Student: The target is ketohydroxyglutarate aldolase from Kocuria: MTVVVDDAHRTAMESVCTHLRAEGMHVDQVLAVLGLVTGELPAARLPAVRGVEGVAGVEEQREHRLPPPDAPVQ

The starting antibody Fv is: VH: QVQLQQSGPRLVRPSQTLSLTCAISGDSISSTSSAWSWIRQSPSRGLEWLGRTMPLSSSQNKYAVSVESRITVNPDTSRNQFTLQLNSVTPEDTALYYCARQYFDNSDDIGFDYWGQGTLVTVSS VL: QSALTQPASVSGSPGQSITISCTGTSSNDIKDDYVHWYQQHPDKAPKVLLYEDSKRPSGVSSRFSGSKSGNTASLTISGLQAEDQADYHCQSLEDTPHYVFGGGTKLTVL

In silico complex, binder last:
């Protein structure tokens, strides 16, 4: 899963990320320059994550078991 | 060292509003690594999380479904504290009330790592 | 009904190992959620014992270990000591955005 943070909240990436964790997201990477947060999210948590202030969108990554060095963001 | 100091009344009449305050030292209520919760405990229901506040805005506060129509948790950044308001209380709201910090360290959710001393609130006529 | 089921009580003798279970429901399972464990001595607030299924905060003895398999999380206490006599609570996320605690397990050290 990749969470897209809106432009207005890119200076508050730590707070947005803390909210995502509090809603049940298992955060892998915070790509602050790109406004992206990657990780794992149970499907039941998706509505709550979409409701976090500053979230512009949520994108599902491909679910195939890829080698570790493959980029999770697409 | 983080400390949470609770204050508020210990006896509340049915239908009134329960109000408790949690004063924070050793951390900031505006910390980007922390969320601030109220949790209560009773013999019949065990530990119950009630609600939280955390940075960004109060519109992002979250409350347990069981109390969401009656509860408000308010941060006070100028006093570095947060409050619980629970409206229309009944004897079922009799419990030991705690405030607690939830802490997030890098990628980890540490959980509720600091708790207030507890306030036993009795709701009776 | 509590969304997390724990045994009401368990007991053991000094030096033994015991395990406390925490099981989600079929509608609110914990397979994909983190489980935290708290220790609570009488008249005291809970203290975080394990976080994220199995991780120990600084200052928590390696006698405490955690695991999760499917819909059941487990806390194991090895080398049981008298001071381990306490209540133990599991906690997870259930139904967004709620934190839920298990009913608690009273550990008696005989």
């Amino acid at each position: 899963m990749t969470v897209v943070v809106d432009d207005a909240h890119r200076t508050a990436m730590e707070s947005v990320c803390t909210h995502l964790r509090a809603e049940g997201m298992h955060v892998d990477q915070v790509l602050a320059v790109l406004g992206l947060v990657t990780g794992e999210l149970p499907a039941a948590r998706l509505p709550a994550v979409r409701g976090v202030e500053g979230v512009a969108g949520v994108e599902e990554q491909r679910e195939h078991r890829l080698p570790p060095p493959d980029a999770p963001v697409q | 060292q983080v400390q949470l100091q609770q204050s508020g009344p210990r006896l509340v009449r049915p239908s009134q509003t329960l109000s408790l305050t949690c004063a924070i030292s050793g951390d900031s209520i505006s910390s980007t690594s922390s969320a601030w919760s109220w949790i209560r405990q009773s013999p019949s229901r065990g530990l119950e999380w009630l609600g939280r506040t955390m940075p960004l805005s109060s519109s992002q506060n979250k409350y347990a479904v069981s109390v969401e129509s009656r509860i408000t948790v308010n941060p006070d950044t100028s006093r570095n504290q947060f409050t619980l308001q629970l409206n229309s209380v009944t004897p079922e709201d009799t419990a030991l009330y705690y405030c607690a910090r939830q802490y997030f360290d890098n990628s980890d959710d540490i959980g509720f790592d600091y708790w207030g001393q507890g306030t036993l609130v009795t709701v009776s006529s | 009904q509590s969304a997390l089921t724990q045994p009401a009580s368990v007991s053991g003798s000094p030096g033994q190992s015991i395990t406390i279970s925490c099981t989600g429901t079929s509608s609110n399972d914990i397979k994909d959620d983190y489980v935290h464990w708290y220790q609570q001595h009488p008249d005291k607030a809970p203290k975080v014992l394990l976080y994220e299924d199995s991780k120990r905060p600084s200052g928590v003895s390696s006698r405490f270990s955690g695991s999760k398999s499917g819909n059941t999380a487990s806390l194991t206490i090895s080398g049981l000591q008298a001071e381990d006599q306490a209540d133990y609570h599991c906690q997870s996320l259930e139904d967004t955005p709620h934190y839920v605690f298990g009913g608690g397990t009273k550990l008696t050290v005989l």

Where do they meet?

Tutor: Mainly along the target's helical stretch from Glu14 to Glu23, with His26, Arg45 and Glu53 nearby. Numbering is sequential along each chain; antibody residues follow a VH or VL label, and their contact partners are always the target's. All structures and outcomes here are computed predictions, judged at the interface, rather than measurements.

Student: What about VH Met54 to Phe, Ser59 to Gly and Gln60 to Arg, with VL Thr96 to Val?

Tutor: VH Met54 rests on Thr18, His19 and Ala22, VH Ser59 grazes Glu53, and VH Gln60 contacts His19, Val52 and Glu53. VL Thr96 has no steady partner. Predicted binding is greatly reduced, with no reliable pose to explain why. The start remains the working design.

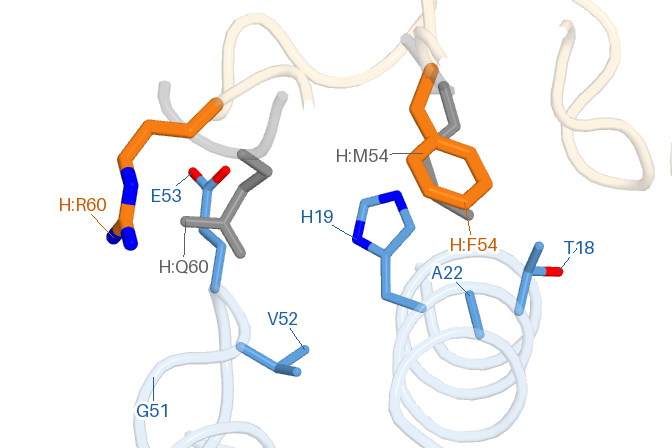
VH Gln60 to Arg and Met54 to Phe near target His19, Ala22 and Glu53, with old side chains gray, new ones orange and target residues blue. In every panel, a dashed line is a polar contact in that particular model; the discussion ignores those that don't recur across predictions.

Student: And VH Pro55 to Leu and Phe104 to Leu, with VL Asp32 to Ala and Asp95 to Ser?

Tutor: The backbones of VH Pro55 and VL Asp32 hydrogen-bond to His19 and His26 respectively. VH Phe104 covers Thr18, Arg21 and Ala22, and VL Asp95 brushes Arg45. This candidate ranks far worse and cannot be placed confidently. Losing the ring against the helix may contribute.

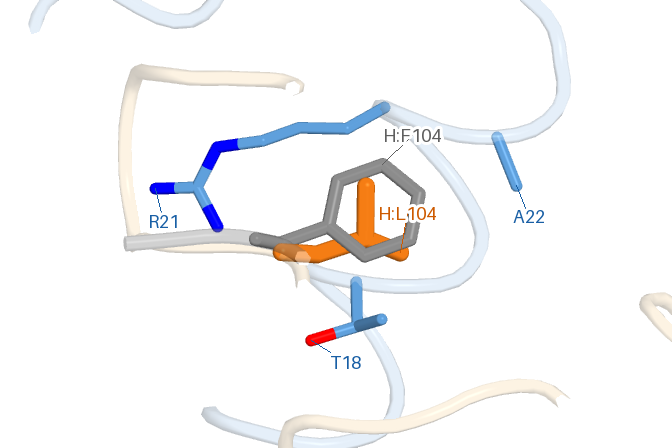
VH Phe104 to Leu, overlaid on the earlier pose, beside target Thr18, Arg21 and Ala22.

Student: How about VH Thr32 to Tyr, Arg52 to Leu, Leu56 to Ala and Ser107 to Arg?

Tutor: VH Thr32 hydrogen-bonds to Glu14 and Thr18, VH Arg52 forms a salt bridge with Glu23, VH Leu56 lies against Ser15, His19 and Glu53, and VH Ser107 skims Arg21. The modelled interface deteriorates sharply, leaving the pose uncertain. The new arginine might repel target Arg21.

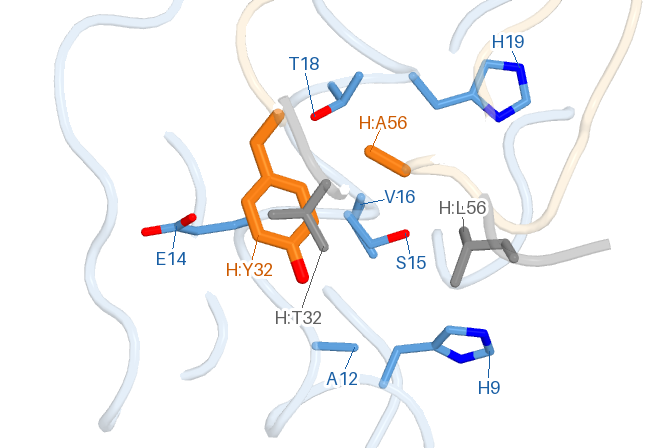
VH Thr32 to Tyr and Leu56 to Ala near target Glu14, Ser15 and His19.

Student: What of VH Thr32 to Gln with Met54 to Phe?

Tutor: The threonine meets target Glu14, Ser15 and Thr18, and the methionine Thr18, His19 and Ala22. Predicted binding is improved, and this becomes the working design. VH Gln32 loses the hydrogen bond to Glu14, while VH Ser33 gains one. VH Phe54 keeps methionine's partners, and its rigid ring may cover them better, though neither mutation is isolated.

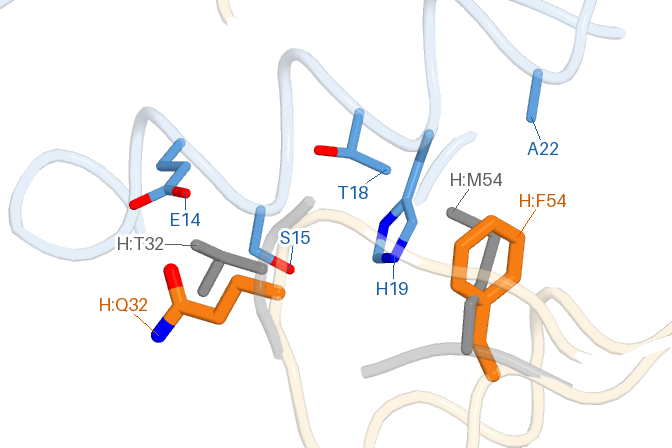
VH Thr32 to Gln and Met54 to Phe beside target Glu14, Thr18, His19 and Ala22.

Student: From there, VH Gln60 to Arg and VL Thr96 to Val?

Tutor: VH Gln60 sits against His19 and Val52, and VL Thr96 now hydrogen-bonds to Arg45 and the Glu23 backbone. Predicted affinity decreases steeply, with no dependable pose. Valine lacks the hydroxyl for those bonds, and arginine may fit glutamine's space poorly.

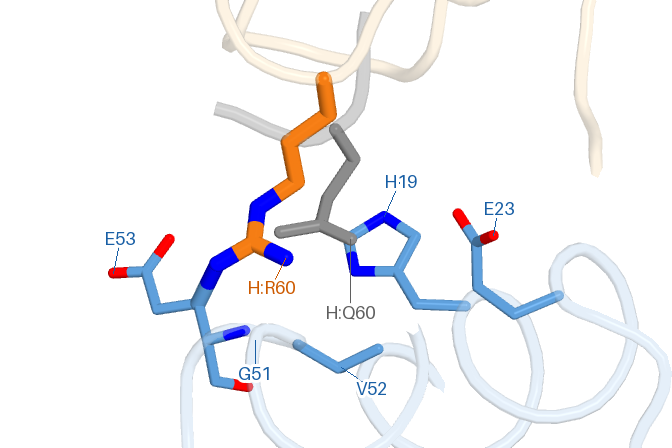
VH Gln60 to Arg near target His19, Val52 and Glu53.

Student: And VH Phe54 to Asn with VL Asp32 to Tyr?

Tutor: The ring covers target Thr18, His19 and Ala22, while the aspartate touches Pro42. The pair is expected to hurt badly. No clear pose emerges, but small, polar asparagine plausibly covers the helix less well.

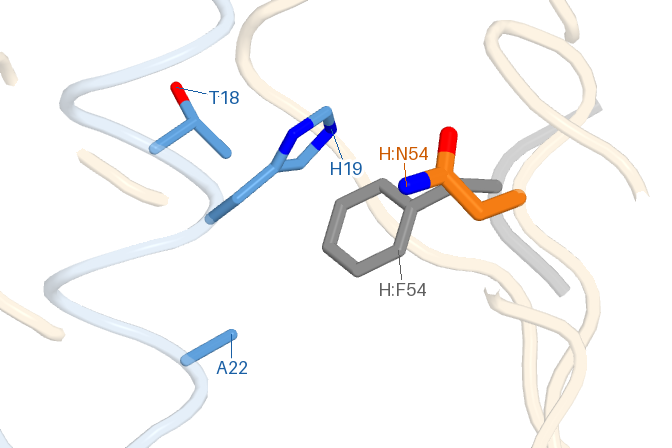
VH Phe54 to Asn, overlaid on the earlier pose, beside target Thr18, His19 and Ala22.

Student: What about VH Asp108 to Tyr and VL Tyr34 to His?

Tutor: VH Asp108 grazes Arg21, and VL Tyr34 leans on His26. The candidate ranks worse. The new tyrosine reaches target His26, but the smaller histidine hardly does, and VL Asp33 loses its salt bridge to Arg45. Those losses may outweigh the gain.

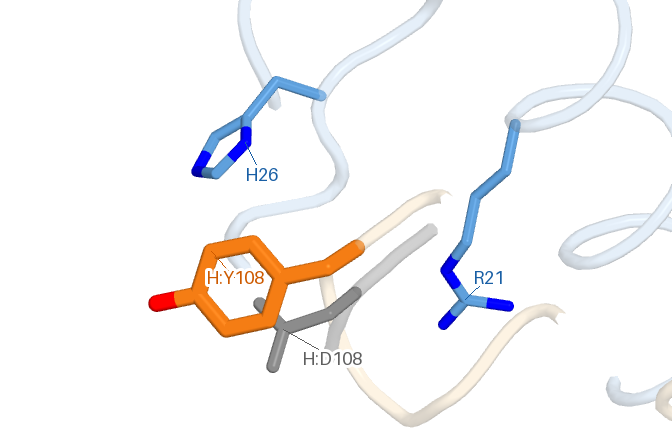
VH Asp108 to Tyr near target Arg21 and His26.

Student: How do VH Gln32 to Thr, Arg52 to Ser and Asp108 to Asn fare with VL Leu93 to Ile?

Tutor: VH Gln32 meets Glu14, Ser15 and Thr18, VH Arg52 bonds to Ala22 and Glu23, VH Asp108 brushes Arg21, and VL Leu93 contacts Glu23 and Arg45. The modelled interface improves, so all four carry forward. VH Thr32 regains its hydrogen bond to Glu14, and VH Pro55 settles against Ser15 and Thr18, perhaps offsetting the contacts VH Ser52 gives up. The other two positions keep their partners.

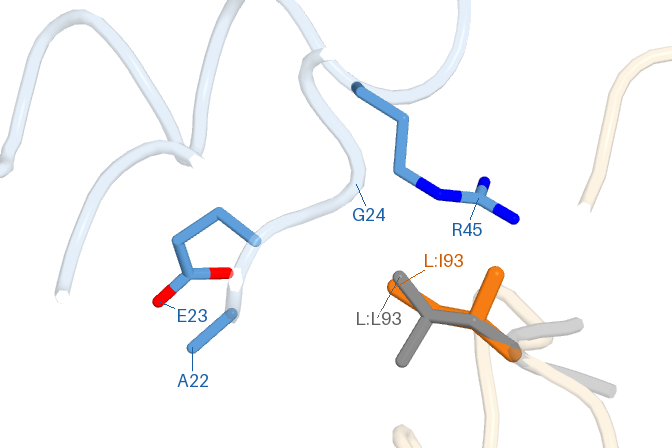
VL Leu93 to Ile beside target Glu23 and Arg45.

Student: And VH Leu56 to Asp, Gln60 to Arg and Asn108 to Asp, with VL Ile93 to Leu?

Tutor: VH Leu56 touches Ser15 and Glu53, VH Gln60 hydrogen-bonds to the Glu53 backbone, VH Asn108 skims Arg21, and VL Ile93 meets Glu23 and Arg45. Predicted binding is much reduced, and the pose is unresolved. An aspartate near target Glu53 could add charge repulsion.

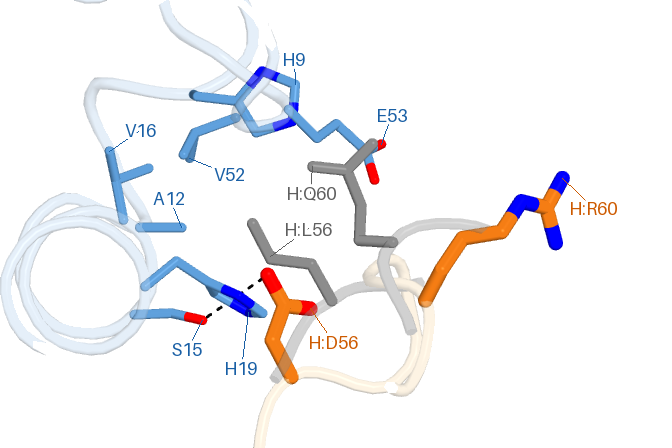
VH Gln60 to Arg and Leu56 to Asp near target Ser15, His19 and Glu53.

Student: What of VH Gln60 to Arg and Asp105 to Ser, with VL Glu94 to Asp and Tyr99 to Glu?

Tutor: VH Gln60 fits against His19, Val52 and Glu53. VH Asp105 grazes Arg21, VL Glu94 grazes Arg45, and VL Tyr99 hydrogen-bonds to the Ala22 backbone. Predicted affinity decreases. VL Asp94 gains a backbone hydrogen bond to Arg45, but VL Glu99 and VH Arg60 make only glancing contact. Looser packing around the arginine is one possible cause.

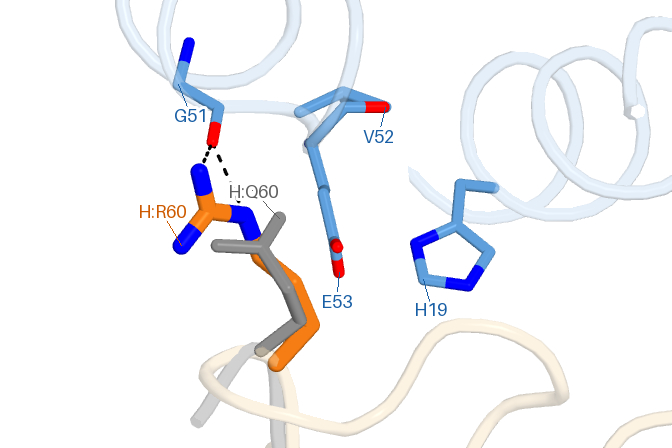
VH Gln60 to Arg beside target His19, Gly51, Val52 and Glu53.

Student: Suppose VH Gln60 to Arg comes with just VL Ile93 to Leu?

Tutor: The glutamine has those same partners, and the isoleucine lies against target Glu23 and Arg45. This ranks far worse, without a trustworthy pose. Earlier working designs carry VL Leu93, so suspicion falls on the arginine.

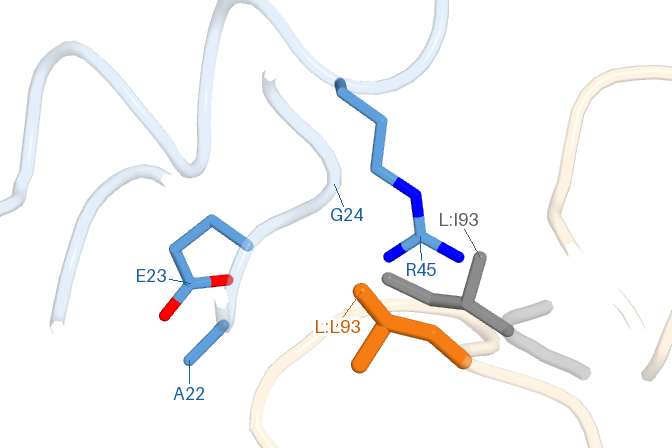
VL Ile93 to Leu near target Glu23 and Arg45.

Student: How about VH Ser34 to His, Phe54 to Thr, Pro55 to Gln and Phe104 to Glu?

Tutor: VH Ser34 brushes Thr18, while the other three together cover target Ser15, Thr18, His19, Arg21 and Ala22. The modelled interface deteriorates severely, and placement is uncertain. Trading so much nonpolar surface for polar groups probably undermines packing on the helix.

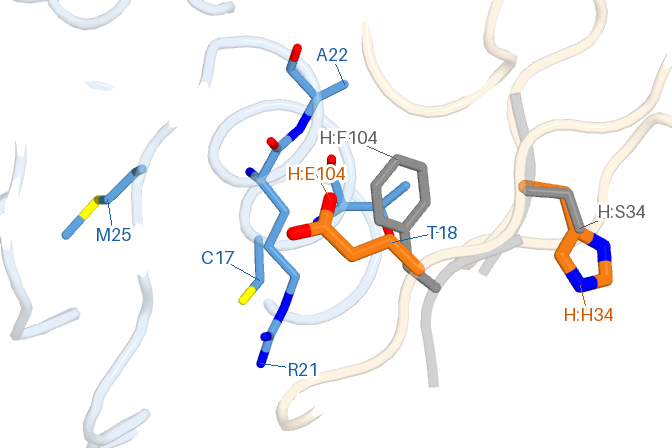
VH Phe104 to Glu and Ser34 to His, overlaid on the earlier pose, near target Thr18, Arg21 and Ala22.

Student: And VH Phe54 to Tyr with Asp105 to Gln?

Tutor: VH Phe54 rests on His19 and Ala22, and VH Asp105 skims Arg21. Predicted binding is reduced. Tyrosine keeps the ring's partners, while glutamine has no steady one. The contacts hardly explain this; burying a hydroxyl or removing a charge near target Arg21 might matter.

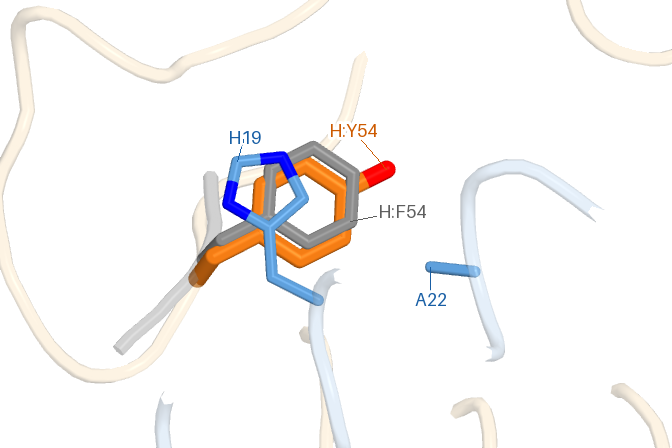
VH Phe54 to Tyr beside target His19 and Ala22.

Student: What about VH Thr32 to Val and VL Tyr34 to Thr?

Tutor: VH Thr32 hydrogen-bonds to Glu14, and VL Tyr34 lies against His26. These mutations are expected to hurt greatly, and no firm pose results. Valine has threonine's shape without its hydroxyl, and threonine lacks tyrosine's reach, so either could be responsible.

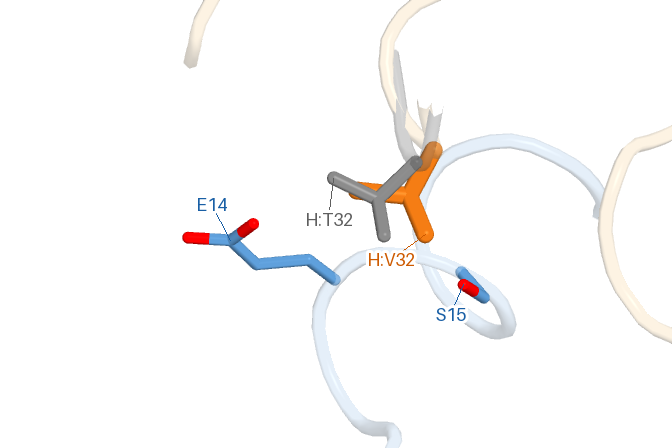
VH Thr32 to Val, overlaid on the earlier pose, beside target Glu14 and Ser15.

Student: How does VH Ser52 to Arg fare with VL Ile93 to Leu, Glu94 to Asp and Tyr99 to Glu?

Tutor: VH Ser52 has no steady partner. VL Ile93 contacts Glu23 and Arg45, VL Glu94 brushes Arg45, and VL Tyr99 bonds to the Ala22 backbone. Predicted affinity increases, making this the working design. VH Arg52 restores the salt bridge to Glu23, and the VL Asp94 backbone bonds to Arg45, while VL Leu93 and Glu99 touch only lightly. The charge pair may help, as may a new backbone bond from VH Ser107 to Arg21, but no mutation is isolated.

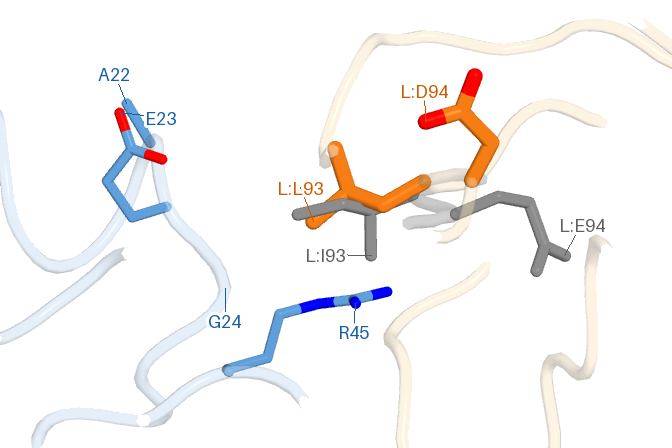
VL Ile93 to Leu and Glu94 to Asp near target Glu23 and Arg45.

Student: And VH Phe54 to Lys and Ser107 to Phe, with VL Asp33 to Tyr and Asp94 to Ser?

Tutor: VH Phe54 covers Thr18, His19 and Ala22, VH Ser107 bonds to Arg21, and both VL aspartates engage Arg45. The candidate ranks far worse and has no convincing pose. Putting charge in the ring's place and removing the VL Asp33 salt bridge are plausible causes.

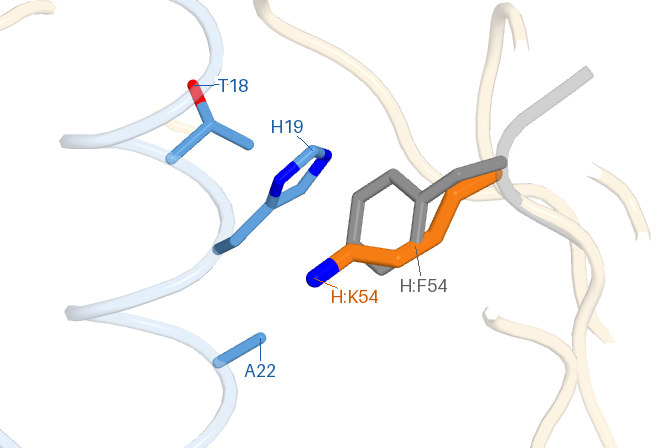
VH Phe54 to Lys, overlaid on the earlier pose, beside target Thr18, His19 and Ala22.

Student: What of VH Arg52 to Glu, Ser59 to Thr and Asp109 to Glu, with VL Pro97 to Asn?

Tutor: VH Arg52 pairs with Glu23, VH Ser59 hydrogen-bonds to Glu53, VH Asp109 has no steady contact, and VL Pro97 nestles against Glu23, Arg45 and Ala48. Predicted binding is sharply reduced. VL Asn97 hydrogen-bonds to Glu23 and Arg45, and VH Glu109 reaches Arg21, but VH Glu52 and Thr59 lose their predecessors' bonds. Since serine is tolerated at VH 52, repulsion from target Glu23 may matter more than the missing salt bridge.

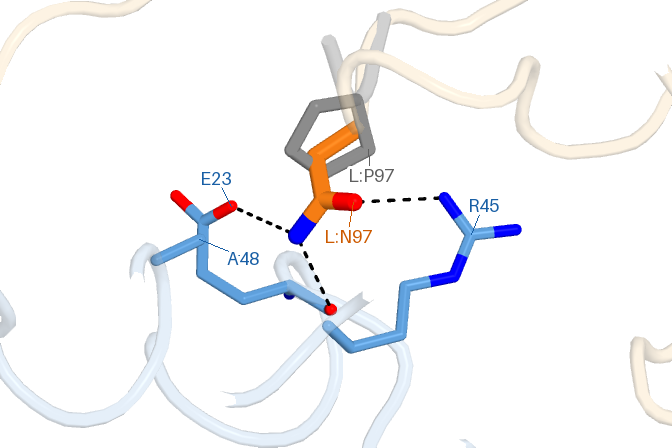
VL Pro97 to Asn beside target Glu23, Arg45 and Ala48.

Student: Which design ranks best overall?

Tutor: The current working design: VH: QVQLQQSGPRLVRPSQTLSLTCAISGDSISSTSSAWSWIRQSPSRGLEWLGRTFPLSSSQNKYAVSVESRITVNPDTSRNQFTLQLNSVTPEDTALYYCARQYFDNSNDIGFDYWGQGTLVTVSS VL: QSALTQPASVSGSPGQSITISCTGTSSNDIKDDYVHWYQQHPDKAPKVLLYEDSKRPSGVSSRFSGSKSGNTASLTISGLQAEDQADYHCQSLDDTPHEVFGGGTKLTVL

It differs from the start by VH Met54 to Phe and Asp108 to Asn, and VL Glu94 to Asp and Tyr99 to Glu. It ranks far better than the start, with moderate confidence in its predicted interface.

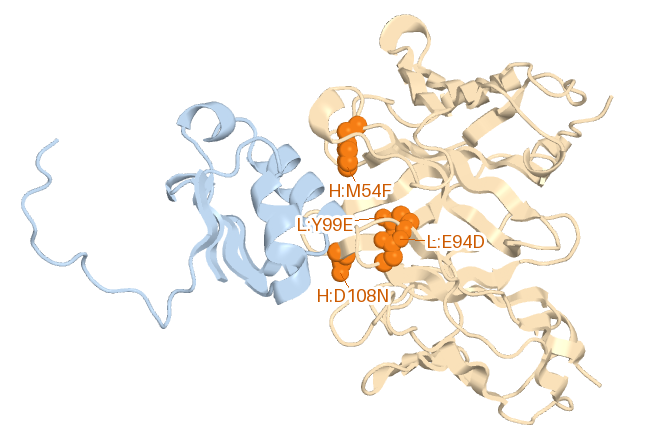
The whole complex, target pale blue and binder pale orange, with side chains that differ from the start as orange spheres.

Student: So what does this target want from a binder?

Tutor: The predictions favor phenylalanines at VH 54 and 104, covering the helix around target Thr18 and Ala22. Around them, they favor complementary charges: VH Arg52 and Lys62 facing Glu23, and VL Asp33 facing Arg45. VH Gln60 against His19 and Val52, VL Tyr34 against His26, and a polar threonine or glutamine at VH 32 complete the picture.

They disfavor arginine at VH 60, polar or charged replacements for either phenylalanine, smaller side chains at VL 34, and acids facing target Glu23 or Glu53. Because the mutations come in groups, each of these preferences remains an inference.